Changing a minibinder against a Rhodococcus cupin

The target is a cupin domain-containing protein from Rhodococcus, possibly one domain of a longer chain.

Target sequence: MTDEVRVVVTGHDGQGRSVVRDDRPVRRFPVPSAGTVFHLLWGADSLPRFPDDGGADDSVVPFPPVGGIRFVQMMVLPDGKADDATDNVENVHLAEGERPGMHTTASVDCCVVIEGEVWLELSDGVEVHLRQGDSIVQNGTMHGWRNHTDQVARVGVFLVGTEHDGLAPRA

Its binding site includes strand residues Phe29, Val31 and Phe38, a nonpolar loop running from Val60 to Pro65, and charged residues such as Arg27 and Asp45. The binder has 79 residues and meets the site mainly through helices 3 and 4.

Starting binder: MTAYEQLKDLVDQIENSNDEKEQLKIVKEFIKLIAKSDKNGLITFDDIYKIQKELLKLLKQKSLDKFYDIIMSYAFMFV

Predicted starting complex, target first:
Amino acid sequence: MTDEVRVVVTGHDGQGRSVVRDDRPVRRFPVPSAGTVFHLLWGADSLPRFPDDGGADDSVVPFPPVGGIRFVQMMVLPDGKADDATDNVENVHLAEGERPGMHTTASVDCCVVIEGEVWLELSDGVEVHLRQGDSIVQNGTMHGWRNHTDQVARVGVFLVGTEHDGLAPRA
Amino acid sequence: MTAYEQLKDLVDQIENSNDEKEQLKIVKEFIKLIAKSDKNGLITFDDIYKIQKELLKLLKQKSLDKFYDIIMSYAFMFV
């Protein structure tokens, strides 16, 4: 079975009719240090105005600006397999410095477990066990994704960039 | 020089290089500098967004797919 993810994106043609803009496989972007693999499905850097062609010309950067949106699938590899994850750059030396996978983002993340199981780690070692079909709403909270099984998990994520007063000052 | 200006200089070096090994070295330096600058509060999130977008656009325009993928994977660390 392939890891290939498909996305279908709709848009409007010049007469305002609904059409398929894209129907395509989605590329993988592994993050070995975090034990995750991402597929960027779609995004927009600001609120679109319809009708439009369904393109998000400025959505190339994975994390959105304030008010921007991203739609991704995140694979979560079993704990302890982070070193086995595919990496486009073996020799890139990034000093994370902190606990693996724990971070805070300036976003609201709406998630659904598509396949497998995950544990959402919060402050003070609190973990929430989530199974296929379960939903998560992350309101800018510090978290980590854990997978205590021996199978890959998949999570669908829709996120909106937000202000976040608990992170370093923005411009 | 600000952290943003130093990152911009690295983007310019990638633009002017045609050697894959040199380009890889510059990409690694870019990633290290942005991570260090962020940790030390020397760069804003808006500036990180701007410089990453500029680099990804450049890499796409030059058909440097390998390095495009590297930067995308790095940027996903923050998702």
């Amino acid at each position: 079975m392939t890891d290939e993810v498909r996305v279908v994106v709709t848009g409007h043609d010049g007469q305002g009719r609904s059409v398929v803009r894209d129907d395509r496989p989605v590329r993988r972007f592994p993050v070995p240090s975090a034990g995750t693999v991402f597929h960027l499905l779609w995004g927009a850097d600001s609120l679109p105005r319809f009708p439009d062609d369904g393109g998000a010309d400025d959505s190339v950067v994975p994390f959105p600006p304030v008010g921007g949106i991203r739609f991704v699938q995140m694979m979560v590899l079993p704990d302890g397999k982070a070193d086995d994850a595919t990496d486009n750059v073996e020799n890139v030396h990034l000093a994370e410095g902190e606990r693996p996978g724990m971070h805070t983002t300036a976003s609201v993340d709406c998630c659904v477990v598509i396949e497998g199981e995950v544990w959402l780690e919060l402050s003070d070692g609190v973990e929430v066990h989530l199974r296929q079909g379960d939903s998560i709403v992350q309101n800018g909270t510090m978290h980590g994704w854990r997978n205590h099984t021996d199978q890959v998990a998949r999570v669908g994520v829709f996120l909106v960039g937000t202000e976040h007063d608990g992170l370093a000052p923005r411009a | 020089m600000t952290a943003y200006e130093q990152l911009k200089d690295l983007v310019d070096q990638i633009e002017n290089s045609n050697d894959e090994k040199e380009q890889l070295k510059i990409v690694k330096e870019f990633i290290k500098l942005i991570a260090k600058s962020d940790k030390n509060g020397l760069i804003t999130f808006d500036d990180i967004y701007k410089i990453q977008k500029e680099l990804l656009k450049l890499l796409k325009q030059k058909s440097l797919d390998k390095f495009y993928d590297i930067i995308m994977s790095y940027a996903f660390m923050f998702v």

All structures and binding effects here are computed, not observed. Every change is to the binder, and each variant is built on and compared with the best design so far.

1. Phe76Ile replaces a helix 4 ring that lies against target Phe29, Phe38, Leu40 and Pro62. This variant is predicted to be a weaker binder than the starting design. Ile76 finds no lasting contact and the binder shifts, suggesting that a short, branched side chain cannot span this nonpolar patch.

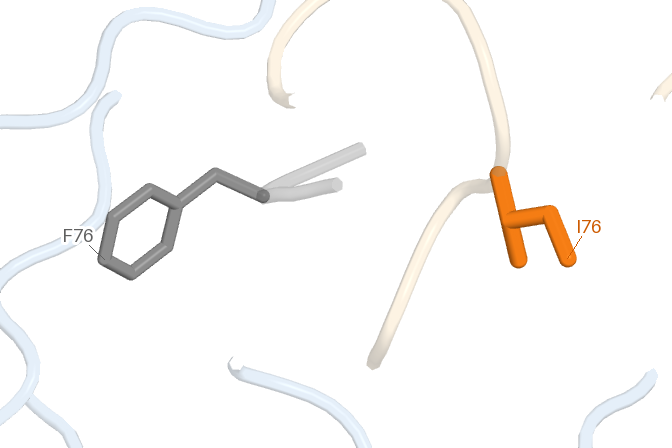
Phe76Ile, with the old binder laid onto the new pose, the old side chain gray and the new orange; target residues would be blue, but none is close enough to draw. Here and below, any dashes link polar atoms that lie close in one sampled model; the text follows the consensus of the predictions, so the two can differ.

2. Tyr68Met changes a helix 4 residue that only grazes target Arg27 and Val60. The prediction classes it as strongly affinity-reducing. Met68 makes no persistent contact, the binder moves, and its Val79 leaves target Pro62 and Phe63. The tyrosine's faint contacts do not explain so large an effect; it may help position the helix.

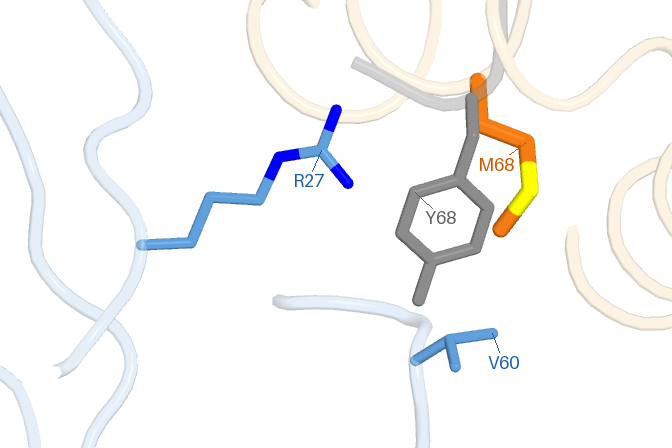
Tyr68Met with target Arg27 and Val60.

3. Tyr49Ile and Met72Glu come together. In helix 3, Tyr49 hydrogen-bonds to target Asp45 and rests on Val61 and Pro65; in helix 4, Met72 covers target Phe29 and Pro62. Following these changes, the modelled complex is less stable. Ile49 touches target Val61 and Phe63, while Glu72 keeps Phe29 and pairs with Arg27 in a shifted pose. The new salt bridge apparently cannot offset the lost hydrogen bond and packing.

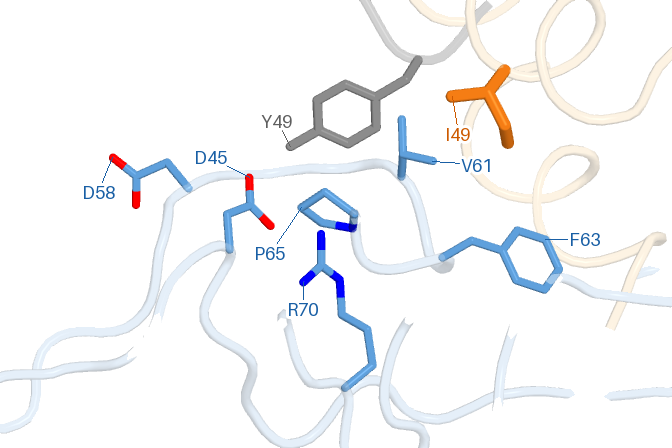
Tyr49Ile with target Asp45, Asp58, Val61, Phe63, Pro65 and Arg70.

4. Phe45Thr removes a helix 3 ring from target Phe63 and Arg170. With it, the binder is expected to track the best design so far closely. Thr45 makes no regular contact, but neighbouring Thr44 reaches target Pro169. The ring seems dispensable here, or its loss is compensated.

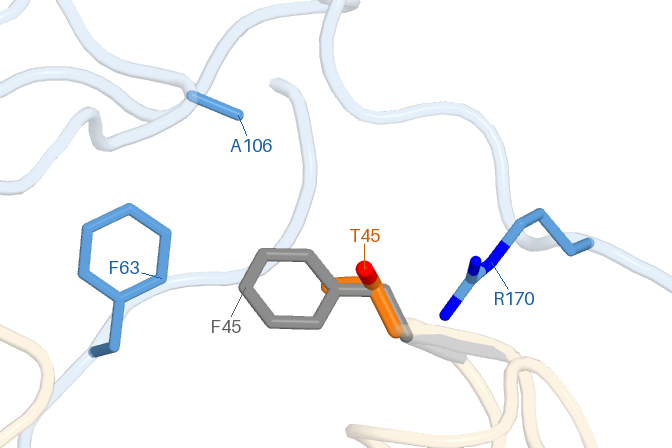
Phe45Thr with target Phe63, Ala106 and Arg170.

5. Asp69Asn and Phe78Tyr alter helix 4, where Asp69 forms a salt bridge with target Arg27 and Phe78 brushes target Phe63 and Thr105. Carrying both, the binder is predicted to bind about as well as before. Asn69 hydrogen-bonds to the same arginine and Tyr78 keeps the light contacts, so a neutral polar partner may suffice for Arg27.

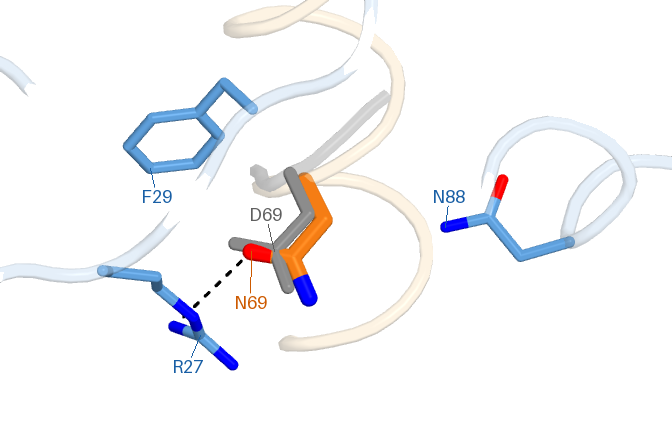
Asp69Asn with target Arg27, Phe29 and Asn88.

6. Leu56Phe and Ala75Leu enlarge two residues: Leu56 in helix 3 touches target Val60 and Val61, and Ala75 in helix 4 touches target Pro62. Computed binding is reduced. Phe56 keeps only Val61, Leu75 stays on Pro62, and the binder shifts, taking its Val79 off target Phe38 and Phe63. Either change may crowd this loop.

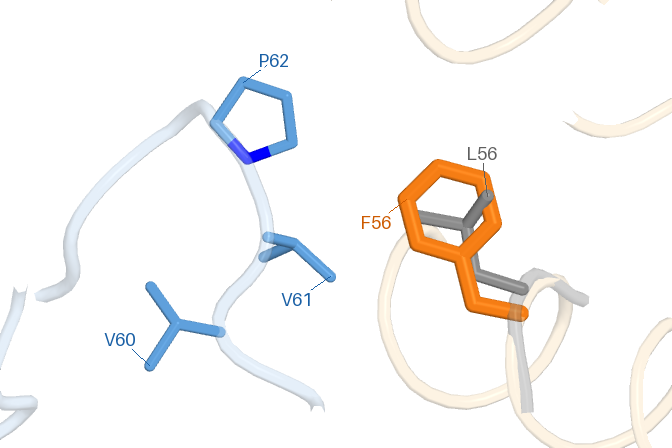
Leu56Phe with target Val60, Val61 and Pro62.

7. Phe76Met and Met77Glu replace the ring on the target's nonpolar patch and its neighbour on target Val31. The variant is predicted to be a much weaker binder. Met76 touches target Val31, Phe38 and Pro62 but misses Phe29 and Leu40; Glu77 keeps Val31 and hydrogen-bonds to target Ser33. Losing the ring, placing charge against nonpolar surface, or both may be responsible.

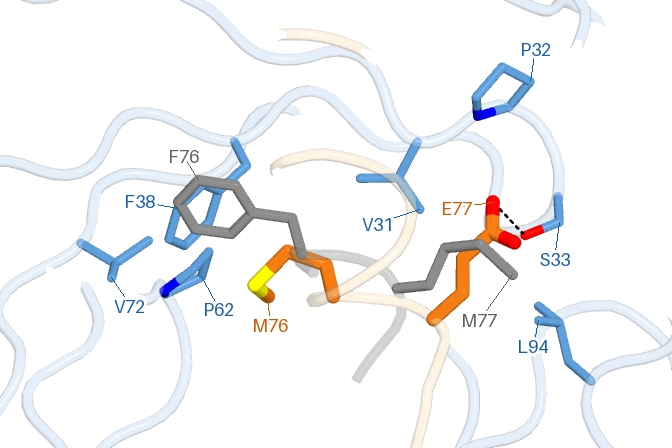
Phe76Met and Met77Glu with target Val31, Pro32, Ser33, Phe38, Pro62, Val72 and Leu94.

8. Ile70Val and Tyr74Phe trim helix 4, where Ile70 meets target Asn88 and Val89 and Tyr74 has no settled partner. The pair is computed to be affinity-neutral. The pose shifts and neither new residue holds a contact, suggesting that Ile70's packing is replaceable.

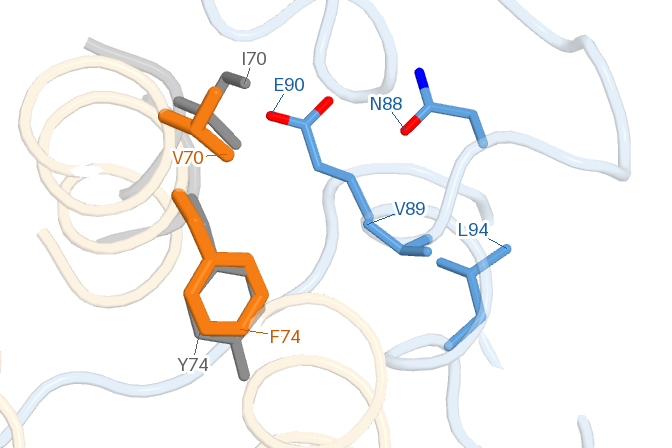
Ile70Val and Tyr74Phe with target Asn88, Val89, Glu90 and Leu94.

9. Tyr49Asp and Ser73Val remove two hydrogen-bond donors: Tyr49 bonds to target Asp45, and Ser73 in helix 4 to the backbone of target Pro30. The predicted complex is far less stable. No reliable binding pose emerges, so new contacts cannot be read. Asp49 could repel target Asp45, and valine has no hydroxyl for Pro30, but the effects cannot be separated.

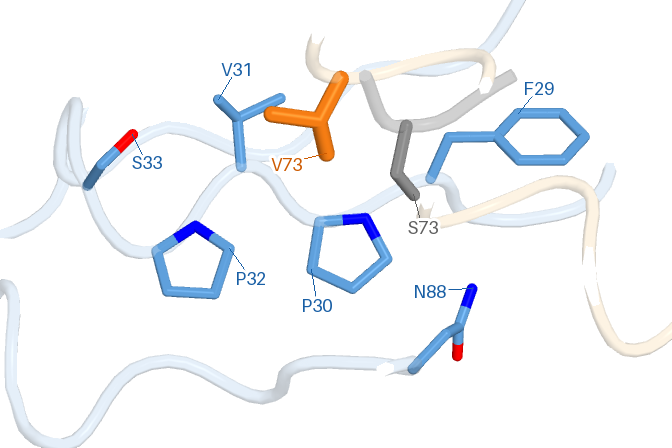
Ser73Val, laid onto the earlier design's pose, with target Phe29, Pro30, Val31, Pro32, Ser33 and Asn88.

10. Lys28Tyr changes a helix 2 residue lying on target Asn91 and Val92, and Met77Asp changes the one on target Val31. With these included, the binder is expected to fall far short of the best design so far. It shifts, and neither new side chain stays in touch with the target. A short, charged aspartate plausibly suits Val31 poorly, though Tyr28 may also contribute.

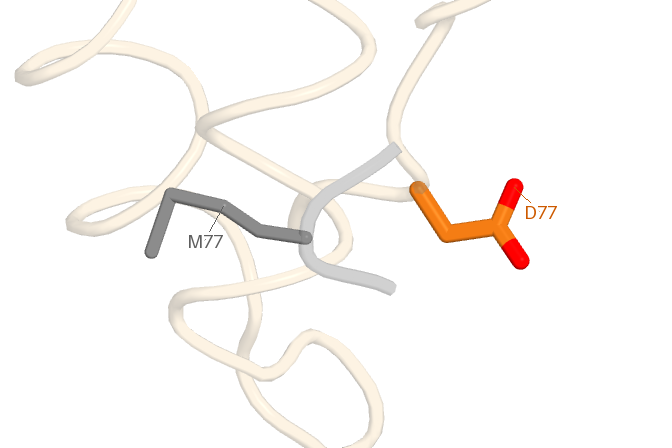
Met77Asp, with the old binder laid onto the new pose and no target residue close enough to draw.

11. Phe78Pro alters the end of helix 4, in light contact with target Phe63 and Thr105. Carrying it, the binder is predicted to be much weaker. Pro78 skims target His103 and Thr105, and in the shifted pose binder Val79 leaves target Pro62 and Phe63. Proline lacks a backbone NH and probably distorts this last turn, which tyrosine could preserve.

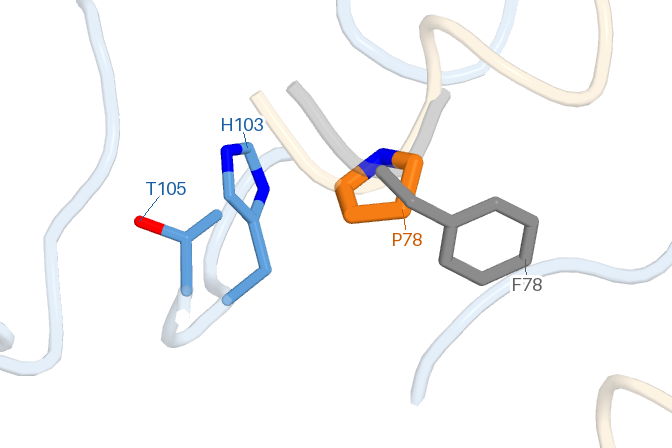
Phe78Pro with target His103 and Thr105.

12. Thr44Ser changes a loop residue grazing target Pro169, Arg170 and Ala171, while Val79Ala shortens the terminal residue nestled against target Phe38, Pro62 and Phe63. Modelled binding is reduced. The binder shifts and Ser44 settles on Pro169, but Ala79 makes only glancing contacts. Lost nonpolar packing is a likely cause, though it is not isolated.

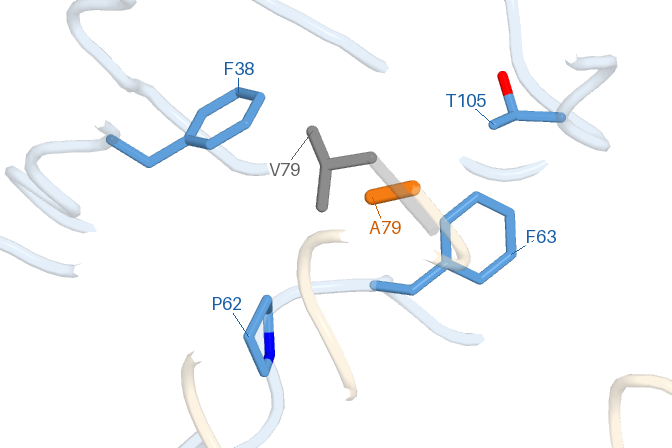
Val79Ala with target Phe38, Pro62, Phe63 and Thr105.

13. Asp38Glu lengthens a helix 2 residue that has no regular target contact. This variant is predicted to be a stronger binder and becomes the best design so far. Glu38 just reaches target Thr104; binder Thr44 gains target Pro169, and binder Phe45 gains target Thr105 and Ala106. Weaker variants show these Thr44 and Phe45 contacts too, so the reason remains unclear.

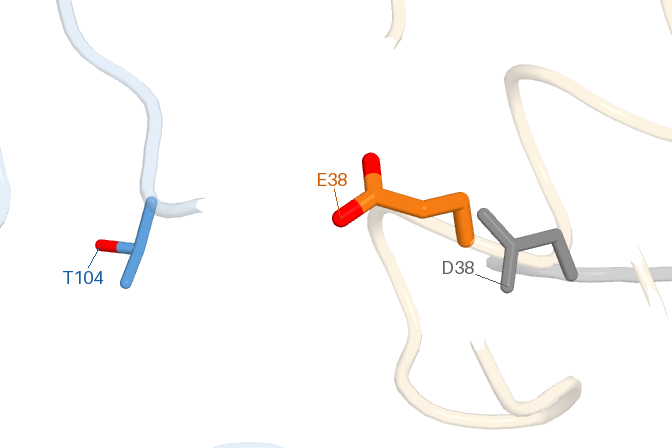
Asp38Glu with target Thr104.

14. Ile34Tyr and Met77Gly are added to the Glu38 design. Ile34 in helix 2 has no stable target contact, while Met77 now rests on target Leu94 and hydrogen-bonds through its backbone to target His103. The pair is computed to be affinity-reducing. Tyr34 finds no partner and Gly77 only skims target Val31. Glycine gives up packing and may loosen the helix, although Tyr34 could share the blame.

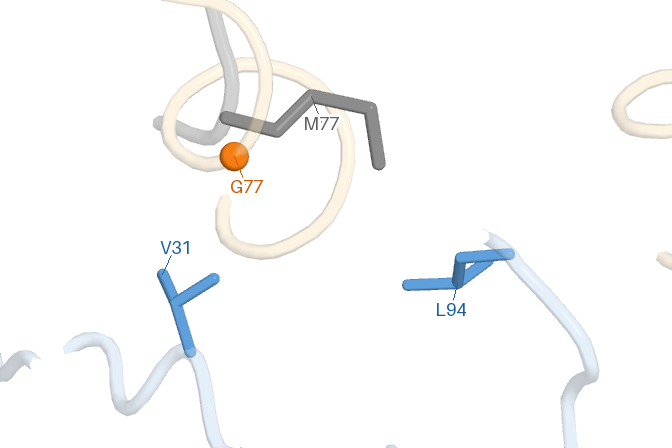
Met77Gly with target Val31 and Leu94.

15. Ala75Gly and Phe76Tyr change two residues on target Pro62, with Phe76 also touching target Phe29 and Phe38. The modelled complex is far less stable. It has no dependable pose to inspect. Glycine may weaken the helix, or the added hydroxyl may be hard to bury in the nonpolar patch.

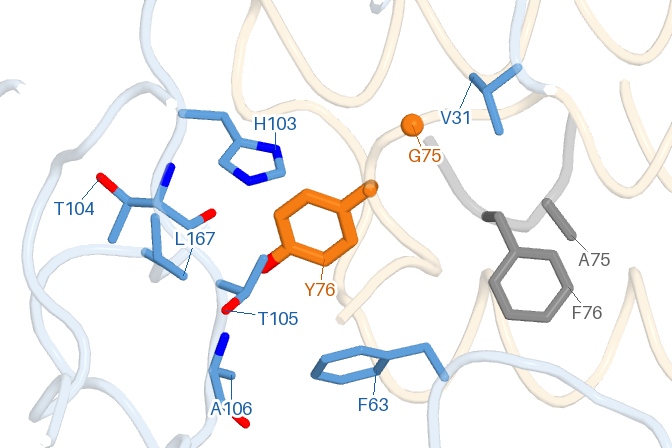
Phe76Tyr and Ala75Gly, laid onto the earlier design's pose, with target Val31, Phe63, His103, Thr104, Thr105, Ala106 and Leu167.

16. Asn40Glu adds charge to a helix 2 residue that brushes target Arg170. With it, the binder is expected to stay level with the best design so far. Glu40 forms no lasting contact, so a nearby arginine evidently does not guarantee a salt bridge.

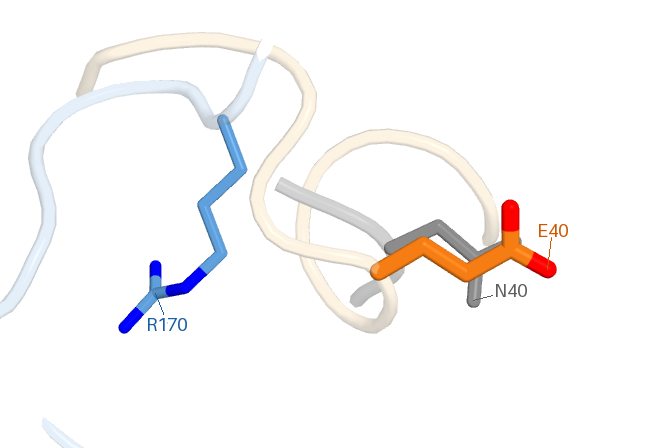
Asn40Glu with target Arg170.

17. Val11Ile changes a helix 1 residue with no steady target partner, and Gln52Asn shortens a helix 3 residue grazing target Val61. Carrying both, the binder is predicted to be stronger, making this the best design so far. Ile11 still has no partner and Asn52 still grazes Val61. The contacts do not explain the gain, which might arise within the binder's fold.

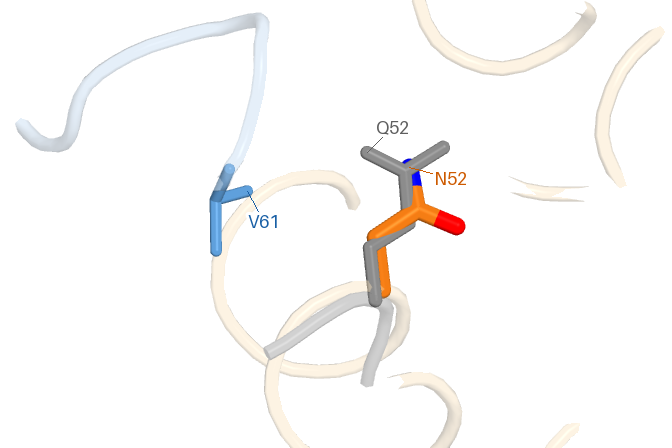
Gln52Asn with target Val61.

18. Asn16Ala changes a helix 1 residue that does not engage the target, and Ala35Lys a helix 2 residue resting on target Glu98. Predicted binding is essentially unchanged. Ala16 makes no steady contact, and Lys35 only brushes target Ala95 and Glu96, perhaps staying too exposed to benefit from the nearby acids.

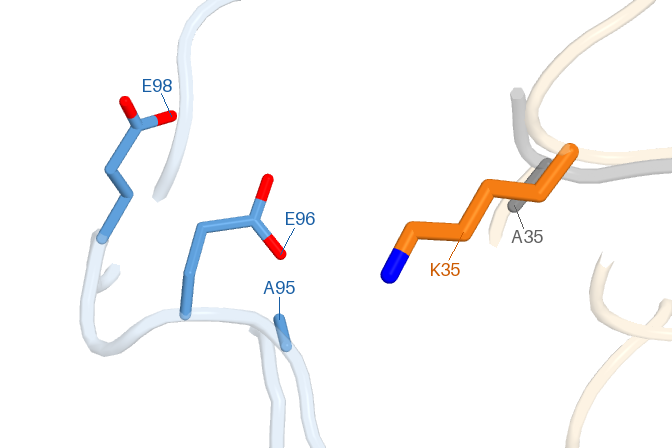
Ala35Lys with target Ala95, Glu96 and Glu98.

The best design overall is variant 17, which carries Val11Ile, Asp38Glu and Gln52Asn. It is predicted to bind far better than the start, with a confidently modelled interface.

Final binder: MTAYEQLKDLIDQIENSNDEKEQLKIVKEFIKLIAKSEKNGLITFDDIYKINKELLKLLKQKSLDKFYDIIMSYAFMFV

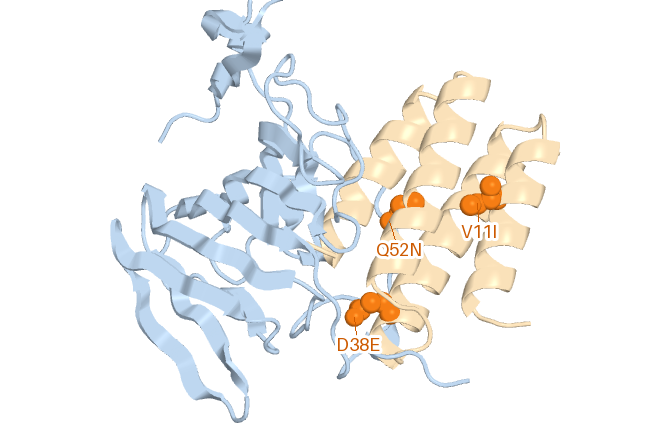
The final complex, with the target pale blue, the binder pale orange and side chains that differ from the start as orange spheres.

For this target, the predictions favor nonpolar cover over its Phe29, Phe38 and Val60 to Phe63. Binder Phe76 is the clearest case, supported by Met72, Val79, Leu56, a small Ala75 and an uncharged Met77, although those five are tested only in pairs. The favored designs also keep hydrogen bonds from binder Tyr49 to target Asp45 and from binder Ser73 to the backbone of target Pro30, with aspartate or asparagine at binder position 69 facing target Arg27.

Binder Tyr68 is worth retaining despite its light contacts, whereas positions 40, 45 and 70 appear more forgiving. The predicted gains come from conservative changes outside the central contacts. The predictions argue against replacing Phe76, adding bulk against the target's Val60 to Pro62, putting acids at binder positions 49, 72 or 77, and placing glycine or proline near the end of helix 4.